Editing a nanobody against a helical face of EspC

A lone leucine stands out among the mostly polar residues on one helical face of EspC, a type VII (ESX) excreted virulence factor from Actinoplanes. That face was the site for a 115-residue nanobody. Every structure here is a model, and every gain, loss or tie was computed rather than measured.

Target sequence, possibly a single domain: MPDRGAELGVDLYWLSTVANDDLPSVANVFTDASTNLSSAGASVDALMRRPSAFGGGTSPIFEGWHGLHATTLRFLNDTVDSLEDTSRALNLAIDHYTDTDTEAKRAFDEKTAQLGAATPAPVK

Starting nanobody: QVQLVESGGGLVQAGGSLRLSCAASGFTSRIYEMAWYRQAPGKEREWVAAIIGRYGRTKYADSVKGRFTISRDNAKNTVYLQMNSLKPEDTAVYYCYVDSGDIYWGQGTQVTVSA

Predicted structure:
């Protein structure tokens, strides 16, 4: 019979590279976008706090900008959280299967030694 | 009622350290991001550091990377900025920023770094 534990261990290794390299790399891109958008919004907010320049009341354009900006920031931050949730869930699953299947653990560890442990993308 | 209360500013010599705190209260919805901004006289407000999301991913402006550390205490809804190796260029009013779906700013705390 084929060694099903060894096949599982190899699959878990490649899944670990998704969990620990690919997903964190994408999360980092979204994190950078979030901080850039926050900074841009802070600049706009400072300009809009000068009421005499804008007639003393709220402008429909300012309200539209504020709503779009807040919604976009929420989307970016929710996406980062979802990517991190997925990475953590994958790692928990990998730990579970490598803890309960000795041949999967052995094959996983062999692949890790052969190709290296997954590492997150560098933070710029 | 939402309140952001900053503290920890002051006068310090170059090379010194300060720790800023911002206690957030009155929030009824999830806080997505907490951050620090600063504004020197005659300059635009600039982003310094942020702590983002449920898991607290951190990011820093290049000018403070390696010297400043943002952290938070979720039990107290408080964000901190540990500022080490301070330079005269760090002199500014530091503002707490919170995004919970609406954007909130603190009143600011003065940091002055003397040569």
């Amino acid at each position: 019979m084929p060694d099903r534990g060894a096949e599982l261990g190899v699959d878990l290794y490649w899944l670990s590279t998704v969990a620990n390299d690919d997903l964190p790399s994408v999360a980092n891109v979204f994190t950078d976008a979030s901080t850039n958008l926050s900074s841009a919004g802070a600049s706009v907010d400072a300009l809009m706090r000068r009421p005499s320049a804008f007639g003393g009341g709220t402008s429909p354009i300012f309200e539209g900008w504020h709503g779009l900006h807040a919604t976009t920031l929420r989307f970016l931050n929710d996406t980062v959280d979802s990517l991190e949730d997925t990475s953590r869930a994958l790692n928990l699953a990998i730990d579970h299967y490598t803890d309960t299947d000795t041949e999967a653990k052995r094959a996983f560890d062999e692949k890790t030694a052969q190709l290296g442990a997954a590492t997150p993308a560098p933070v710029k | 009622q939402v309140q952001l209360v900053e503290s920890g500013g002051g006068l310090v010599q170059a090379g010194g350290s300060l720790r800023l705190s911002c206690a957030a209260s009155g929030f009824t919805s999830r806080i997505y991001e907490m951050a620090w901004y600063r504004q020197a006289p005659g300059k635009e407000r600039e982003w310094v550091a942020a702590i983002i999301g449920r898991y607290g991913r951190t990011k820093y402006a290049d000018s403070v990377k390696g010297r400043f550390t943002i952290s938070r205490d979720n039990a107290k809804n408080t964000v901190y900025l540990q500022m080490n190796s301070l330079k005269p260029e760090d002199t500014a009013v530091y503002y707490c920023y919170v995004d919970s779906g609406d954007i909130y700013w603190g009143q600011g705390t003065q940091v002055t770094v003397s040569a």

Numbering runs sequentially along each chain and follows no antibody scheme. At the start, the binder's R30 in CDR1 and R54 and R57 in CDR2 formed salt bridges with the target's acidic run of D78, D81, E84 and D85. The binder's framework residues Y37, W47 and W105 lay against the neighbouring helix, around target T35 to A42. Each variant was built on the best design so far, called the working design, and compared with it.

The first variant carried G101S in CDR3, and the predicted call was no real change in binding. The glycine had only grazed target A70 and R74, and serine still just brushed R74. Hydrogen bonds appeared from binder S100 to target R74 and from binder D102 to target H66, while binder Y37 lost one. The edit was not kept.

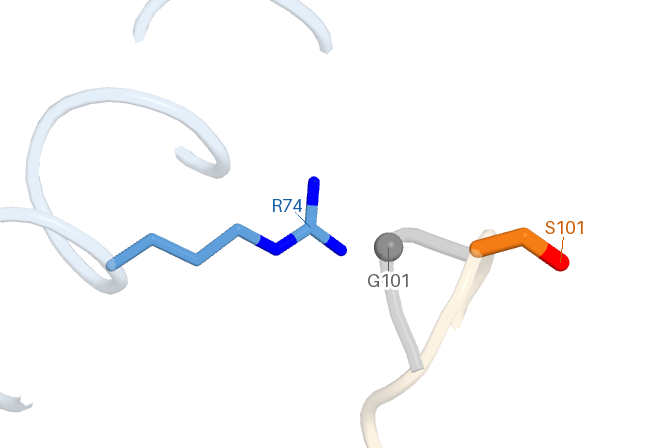
G101S near target R74, with the old binder laid onto the new pose, the old side chain gray, the new one orange and target residues blue. These views use one predicted model apiece and draw its polar contacts as dashes; the discussion ignores those that don't recur across predictions.

Predicted binding under D102Q, also in CDR3, was preserved. The aspartate had been in marginal contact with target H66, and glutamine found no steady partner. There was apparently little to lose by removing this charge, and the starting sequence stayed in place.

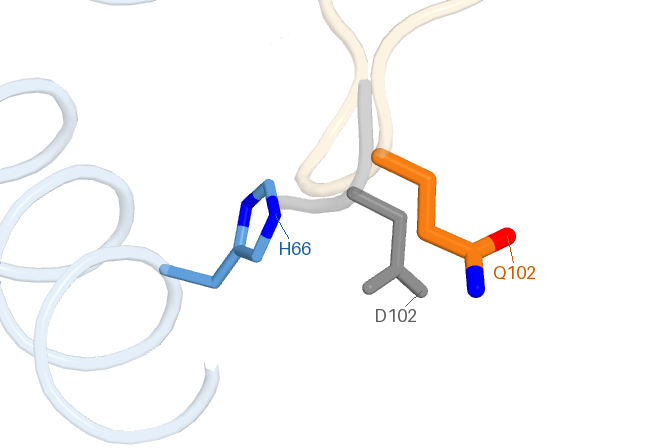
D102Q beside target H66.

With E33M and G101D together, the modelled complex seemed more tightly bound. In CDR1, methionine gave up the glutamate's hydrogen bond to target S38 and packed against target N77, while binder Y37 picked up a bond to S38. The new aspartate bonded to target R74 through its backbone. Burying a carboxylate is costly, so a neutral side chain may have suited position 33 better, but neither edit was tested alone. Both entered the working design.

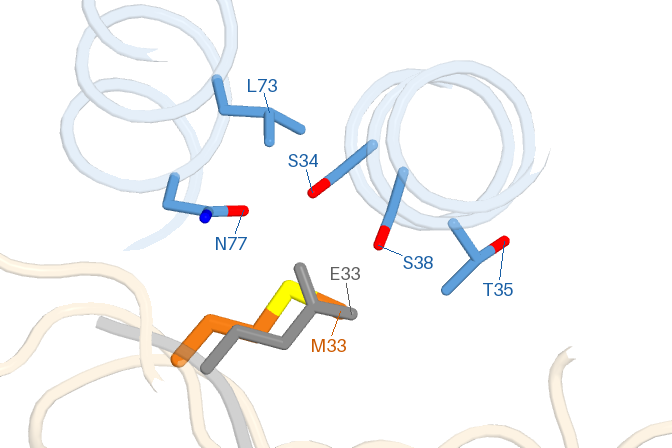
E33M among target S34, T35, S38, L73 and N77.

Carrying M33G and R57L, the nanobody was predicted to be a weaker binder than the working design. Glycine kept only a trace of the methionine's contact with target N77, and binder Y37 lost its bond to target S38. In CDR2, leucine traded the arginine's salt bridge to target E84 and packing on A27 and T31 for packing on V80 and E84. Either change could have been responsible, and both were dropped.

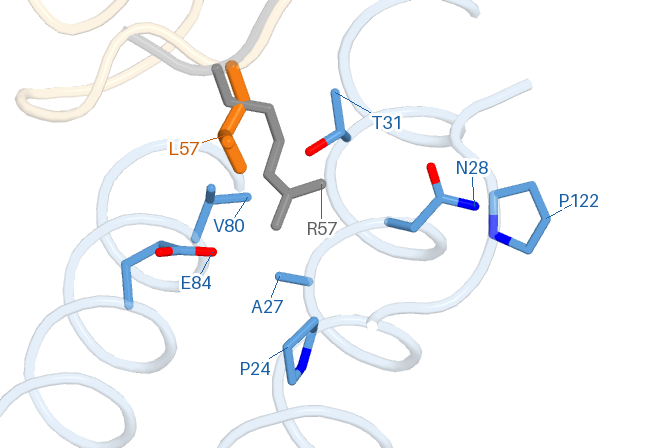
R57L near target A27, T31, V80 and E84.

The CDR2 pair A50L and G53P was likely a large setback for predicted binding. The alanine had sat lightly against target T35 and the glycine against target D81, but the variant could not be placed on the target with confidence, so there were no new contacts to read. Leucine may have been too bulky, or proline may have distorted the loop. Neither was retained.

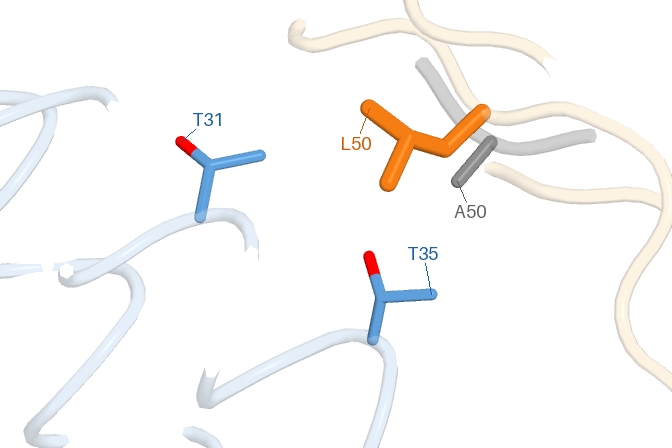
A50L with target T31 and T35.

Next came D99N and D101Y in CDR3, where the predicted call was enhanced binding. Asparagine kept the aspartate's hydrogen bond to target N77 and added packing on L73, the lone leucine. Tyrosine kept the backbone bond to target R74 and also lay against that residue. The pair removed two negative charges, plausibly helpful next to a leucine and on an acidic face, though this variant alone could not divide the credit. It became the working design.

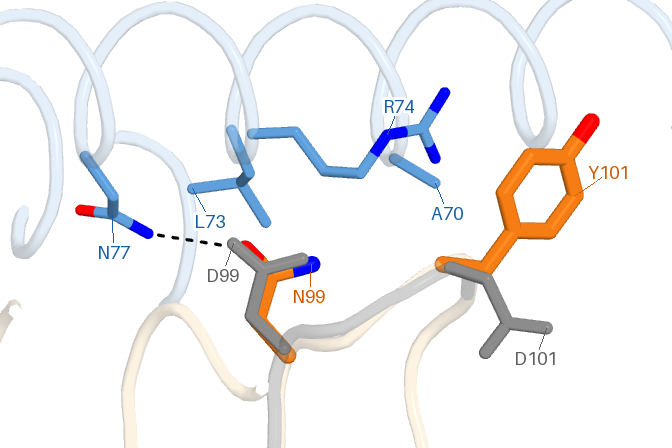
D99N and D101Y facing target A70, L73, R74 and N77.

Predicted binding under G53D and I103L was severely impaired. The aspartate barely reached target E84, yet put a negative charge by the acidic run. In CDR3, leucine still packed on target H69 and L73, exchanging A70 for S38. Further away, binder R30 and Y32 both lost their hold on target D78. Repulsion or loop strain at position 53 seemed more plausible than the mild swap at 103, but the two were not separated. Both were discarded.

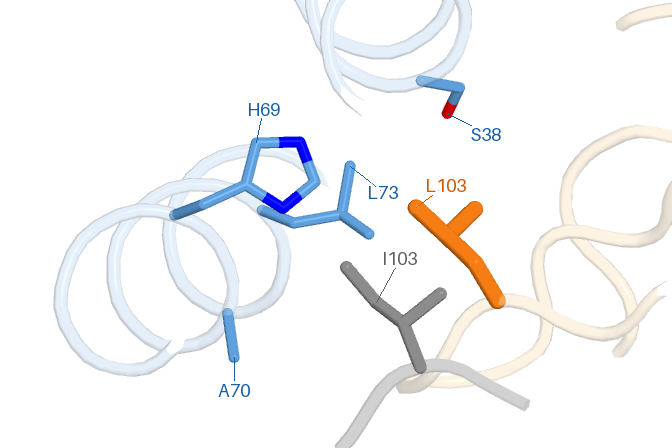
I103L among target S38, H69, A70 and L73.

With Y101D, which restored the aspartate, the modelled complex seemed just as tightly bound. Packing on target R74 disappeared while the backbone hydrogen bond survived. Since the ring could go at no clear cost, the earlier gain probably owed more to D99N. The working design kept its tyrosine.

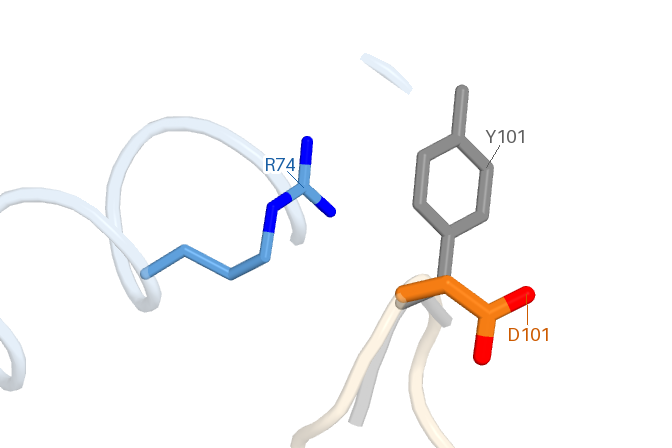
Y101D beside target R74.

Carrying R54Y in CDR2, the nanobody was predicted to bind about as well as the working design. The arginine's salt bridges to target D81 and D85 and its packing on D81 were lost, leaving the backbone bond to D81. Exposed salt bridges often net little because water solvates the separate charges well, which may explain the tie. Arginine stayed.

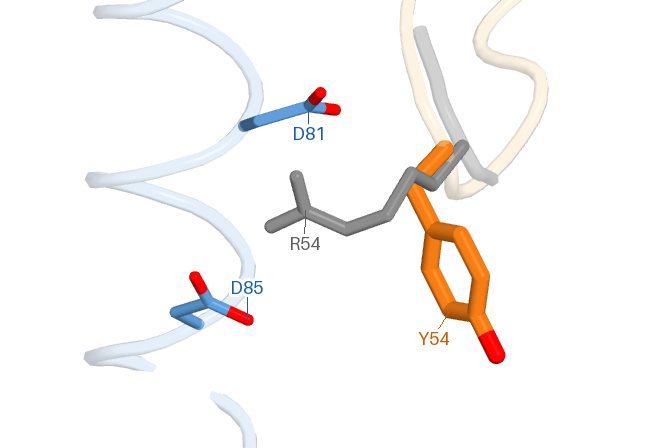
R54Y with target D81 and D85.

G53A with R57S was likely a major step back in predicted binding. Alanine, like glycine, hardly touched target D81, though neighbouring binder R54 stopped packing there. Serine made a hydrogen bond to target E84 in place of the salt bridge and lost the arginine's contacts with target A27, N28 and T31. All three replacements of G53 had now come with large losses, suggesting that the loop needed glycine's small size or flexibility, although each had a companion edit. This pair was dropped too.

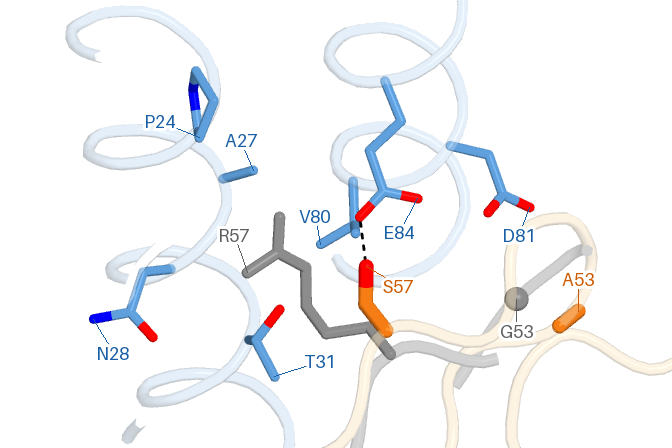
G53A and R57S near target A27, N28, T31, D81 and E84.

For N99L on its own, the predicted call was stronger binding. Leucine gave up the hydrogen bond to target N77 and kept the packing on target L73. Binder I103 also lost contact with target H69 and A70, so the gain did not come from a longer list of contacts. More likely, a hydrophobic side chain was a better neighbour for L73 than a polar one that had to shed water. The edit joined the working design.

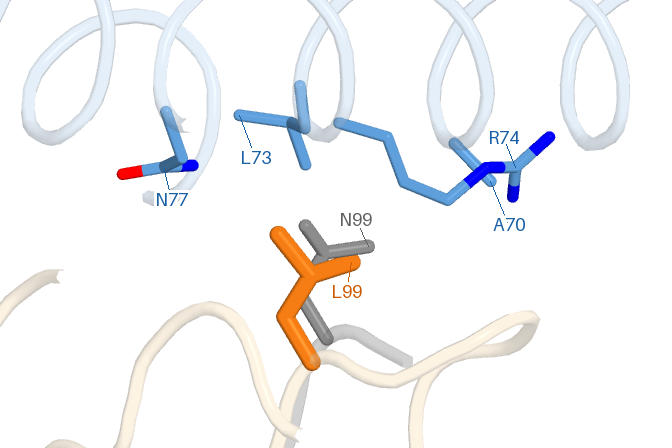
N99L facing target A70, L73, R74 and N77.

Predicted binding under Y32A and Y101F held steady. Phenylalanine reproduced the tyrosine's backbone bond and packing at target R74, so the hydroxyl looked dispensable. In CDR1, alanine lost the ring's packing on target R74, N77 and D78 and only skimmed N77. The contacts did not explain why that cost so little. Neither edit was adopted.

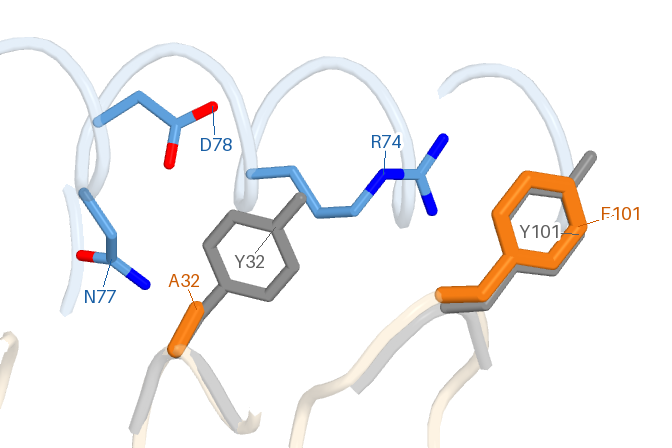
Y32A and Y101F near target R74, N77 and D78.

With T58I in CDR2, the modelled complex seemed neither tighter nor looser. Neither threonine nor isoleucine had a lasting contact with the target, so the added hydrophobic surface had nothing there to pack against. The working design was unchanged.

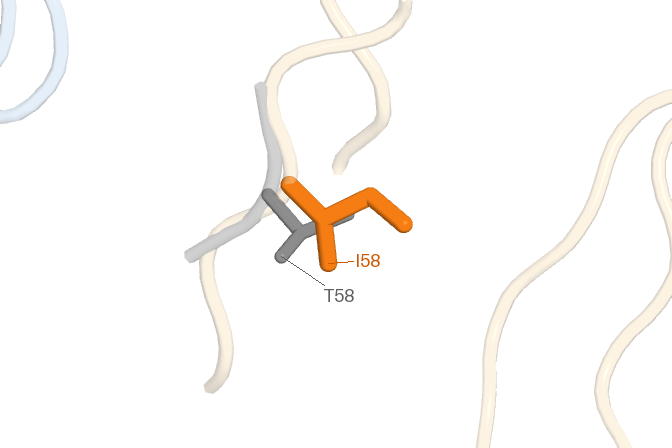
T58I, with no target residue close enough to be drawn.

Carrying R54K and Y55F in CDR2, the nanobody was probably no different in predicted binding from the working design. Lysine kept the backbone bond to target D81 and the salt bridge to D85, but lost the other D81 contacts. Phenylalanine still packed on target E84, D85 and R88, without the tyrosine's hydrogen bond to D85. These conservative swaps were tolerated but not kept.

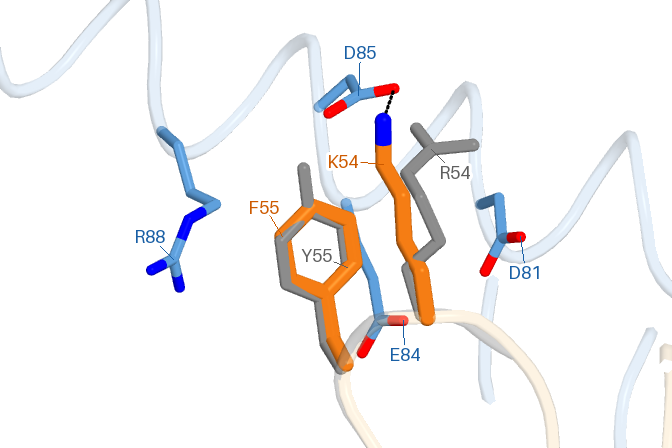
R54K and Y55F along target D81, E84, D85 and R88.

Y55G was likely a wash for predicted binding. Removing the side chain erased the packing on target E84, D85 and R88 and the bond to D85, leaving faint contact with D81 and E84. Binder K59 gained a hydrogen bond to target N28. The ring had looked well engaged but apparently contributed little, perhaps because it lay at the edge of the site. Tyrosine remained.

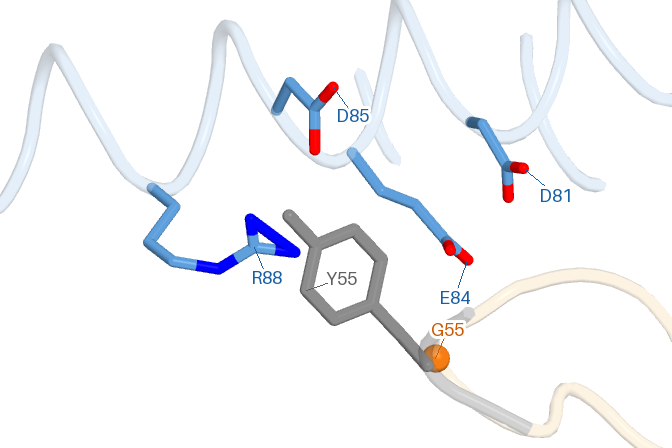
Y55G with target D81, E84, D85 and R88.

At the same position, Y55V drew a predicted call of unchanged binding. Valine packed only on target E84, falling short of D85 and R88. With phenylalanine, glycine and valine all tolerated, size seemed to matter little here, and the working design stood.

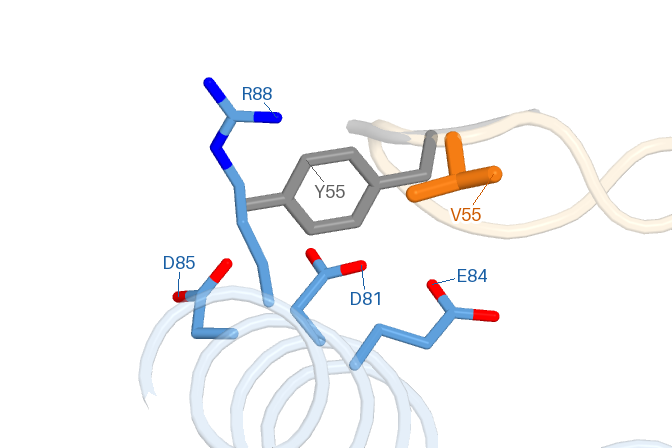
Y55V with target D81, E84, D85 and R88.

Predicted binding under M33Q and R57I was maintained. By now the methionine touched target S34, T35, S38 and N77 only lightly, and glutamine made a hydrogen bond to S34. Isoleucine lost the salt bridge to target E84 and the contacts with A27 and N28, but packed on T31 and E84. The arginine's charge was therefore not essential in this setting. Unlike the earlier leucine and serine, isoleucine kept contact with T31, though different companion edits clouded that comparison. The pair was not carried forward.

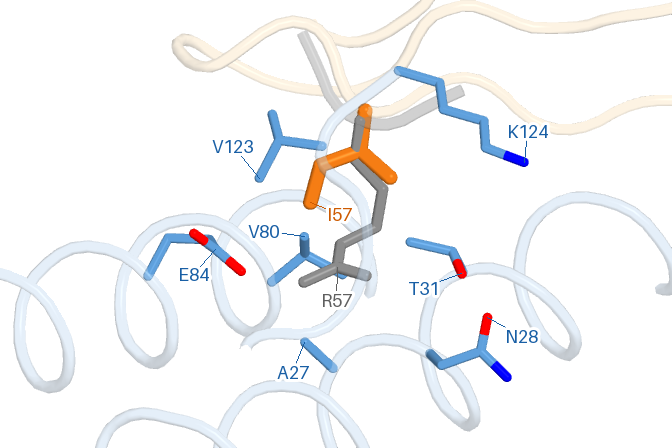
R57I near target A27, N28, T31, V80 and E84.

With R30K and R54F, the modelled complex seemed about as tight as before. In CDR1, lysine preserved both salt bridges to target D78 and D81. Phenylalanine at 54, like tyrosine earlier, kept only the backbone bond to D81, again suggesting that this side chain was replaceable. Neither edit was taken up.

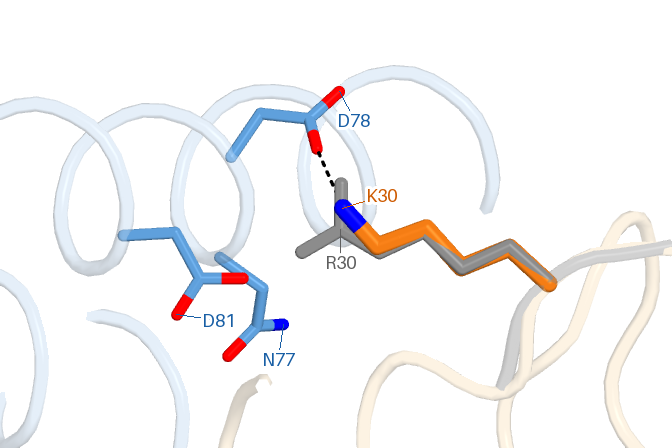
R30K near target N77, D78 and D81.

The best design overall was the one reached with N99L, differing from the start by E33M, D99L and G101Y. It was predicted to bind far better than the starting nanobody, with moderate confidence in the modelled interface.

Final sequence: QVQLVESGGGLVQAGGSLRLSCAASGFTSRIYMMAWYRQAPGKEREWVAAIIGRYGRTKYADSVKGRFTISRDNAKNTVYLQMNSLKPEDTAVYYCYVLSYDIYWGQGTQVTVSA

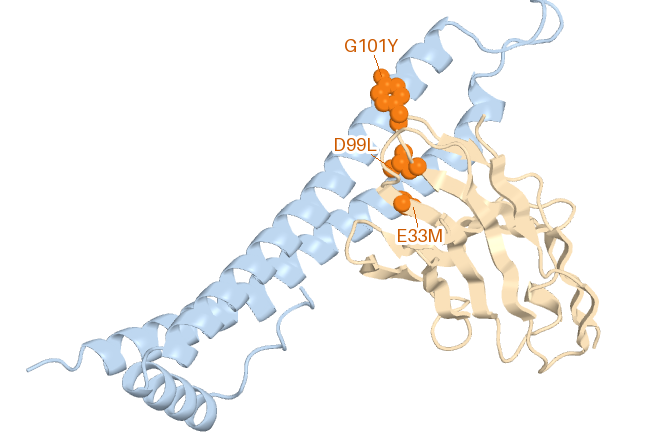
The whole final complex, with the target pale blue, the binder pale orange and the side chains that differ from the start as orange spheres.

For this target, the predictions favored most clearly a hydrophobic side chain at binder position 99 against target L73, even at the price of a hydrogen bond. They also leaned toward a sizeable neutral residue at 33, methionine or glutamine, and a residue at 57 that reached target T31, though both inferences rested on paired edits. Binder positions 54 and 101 held target D81 and R74 through their backbones and accepted varied side chains, while 55 was similarly permissive.

Arginine or lysine at binder position 30 matched target D78 and D81, although removing that charge was never tested. Nor were binder Y37, W47, K59, Y97 and W105 edited, and they carried much of the contact with target T31 to A42. The predictions argued for avoiding a negative charge at 99 and, less certainly, at 33, and for caution with bulk at 50. The strongest warning concerned binder G53, since every variant that replaced it was predicted to bind far worse.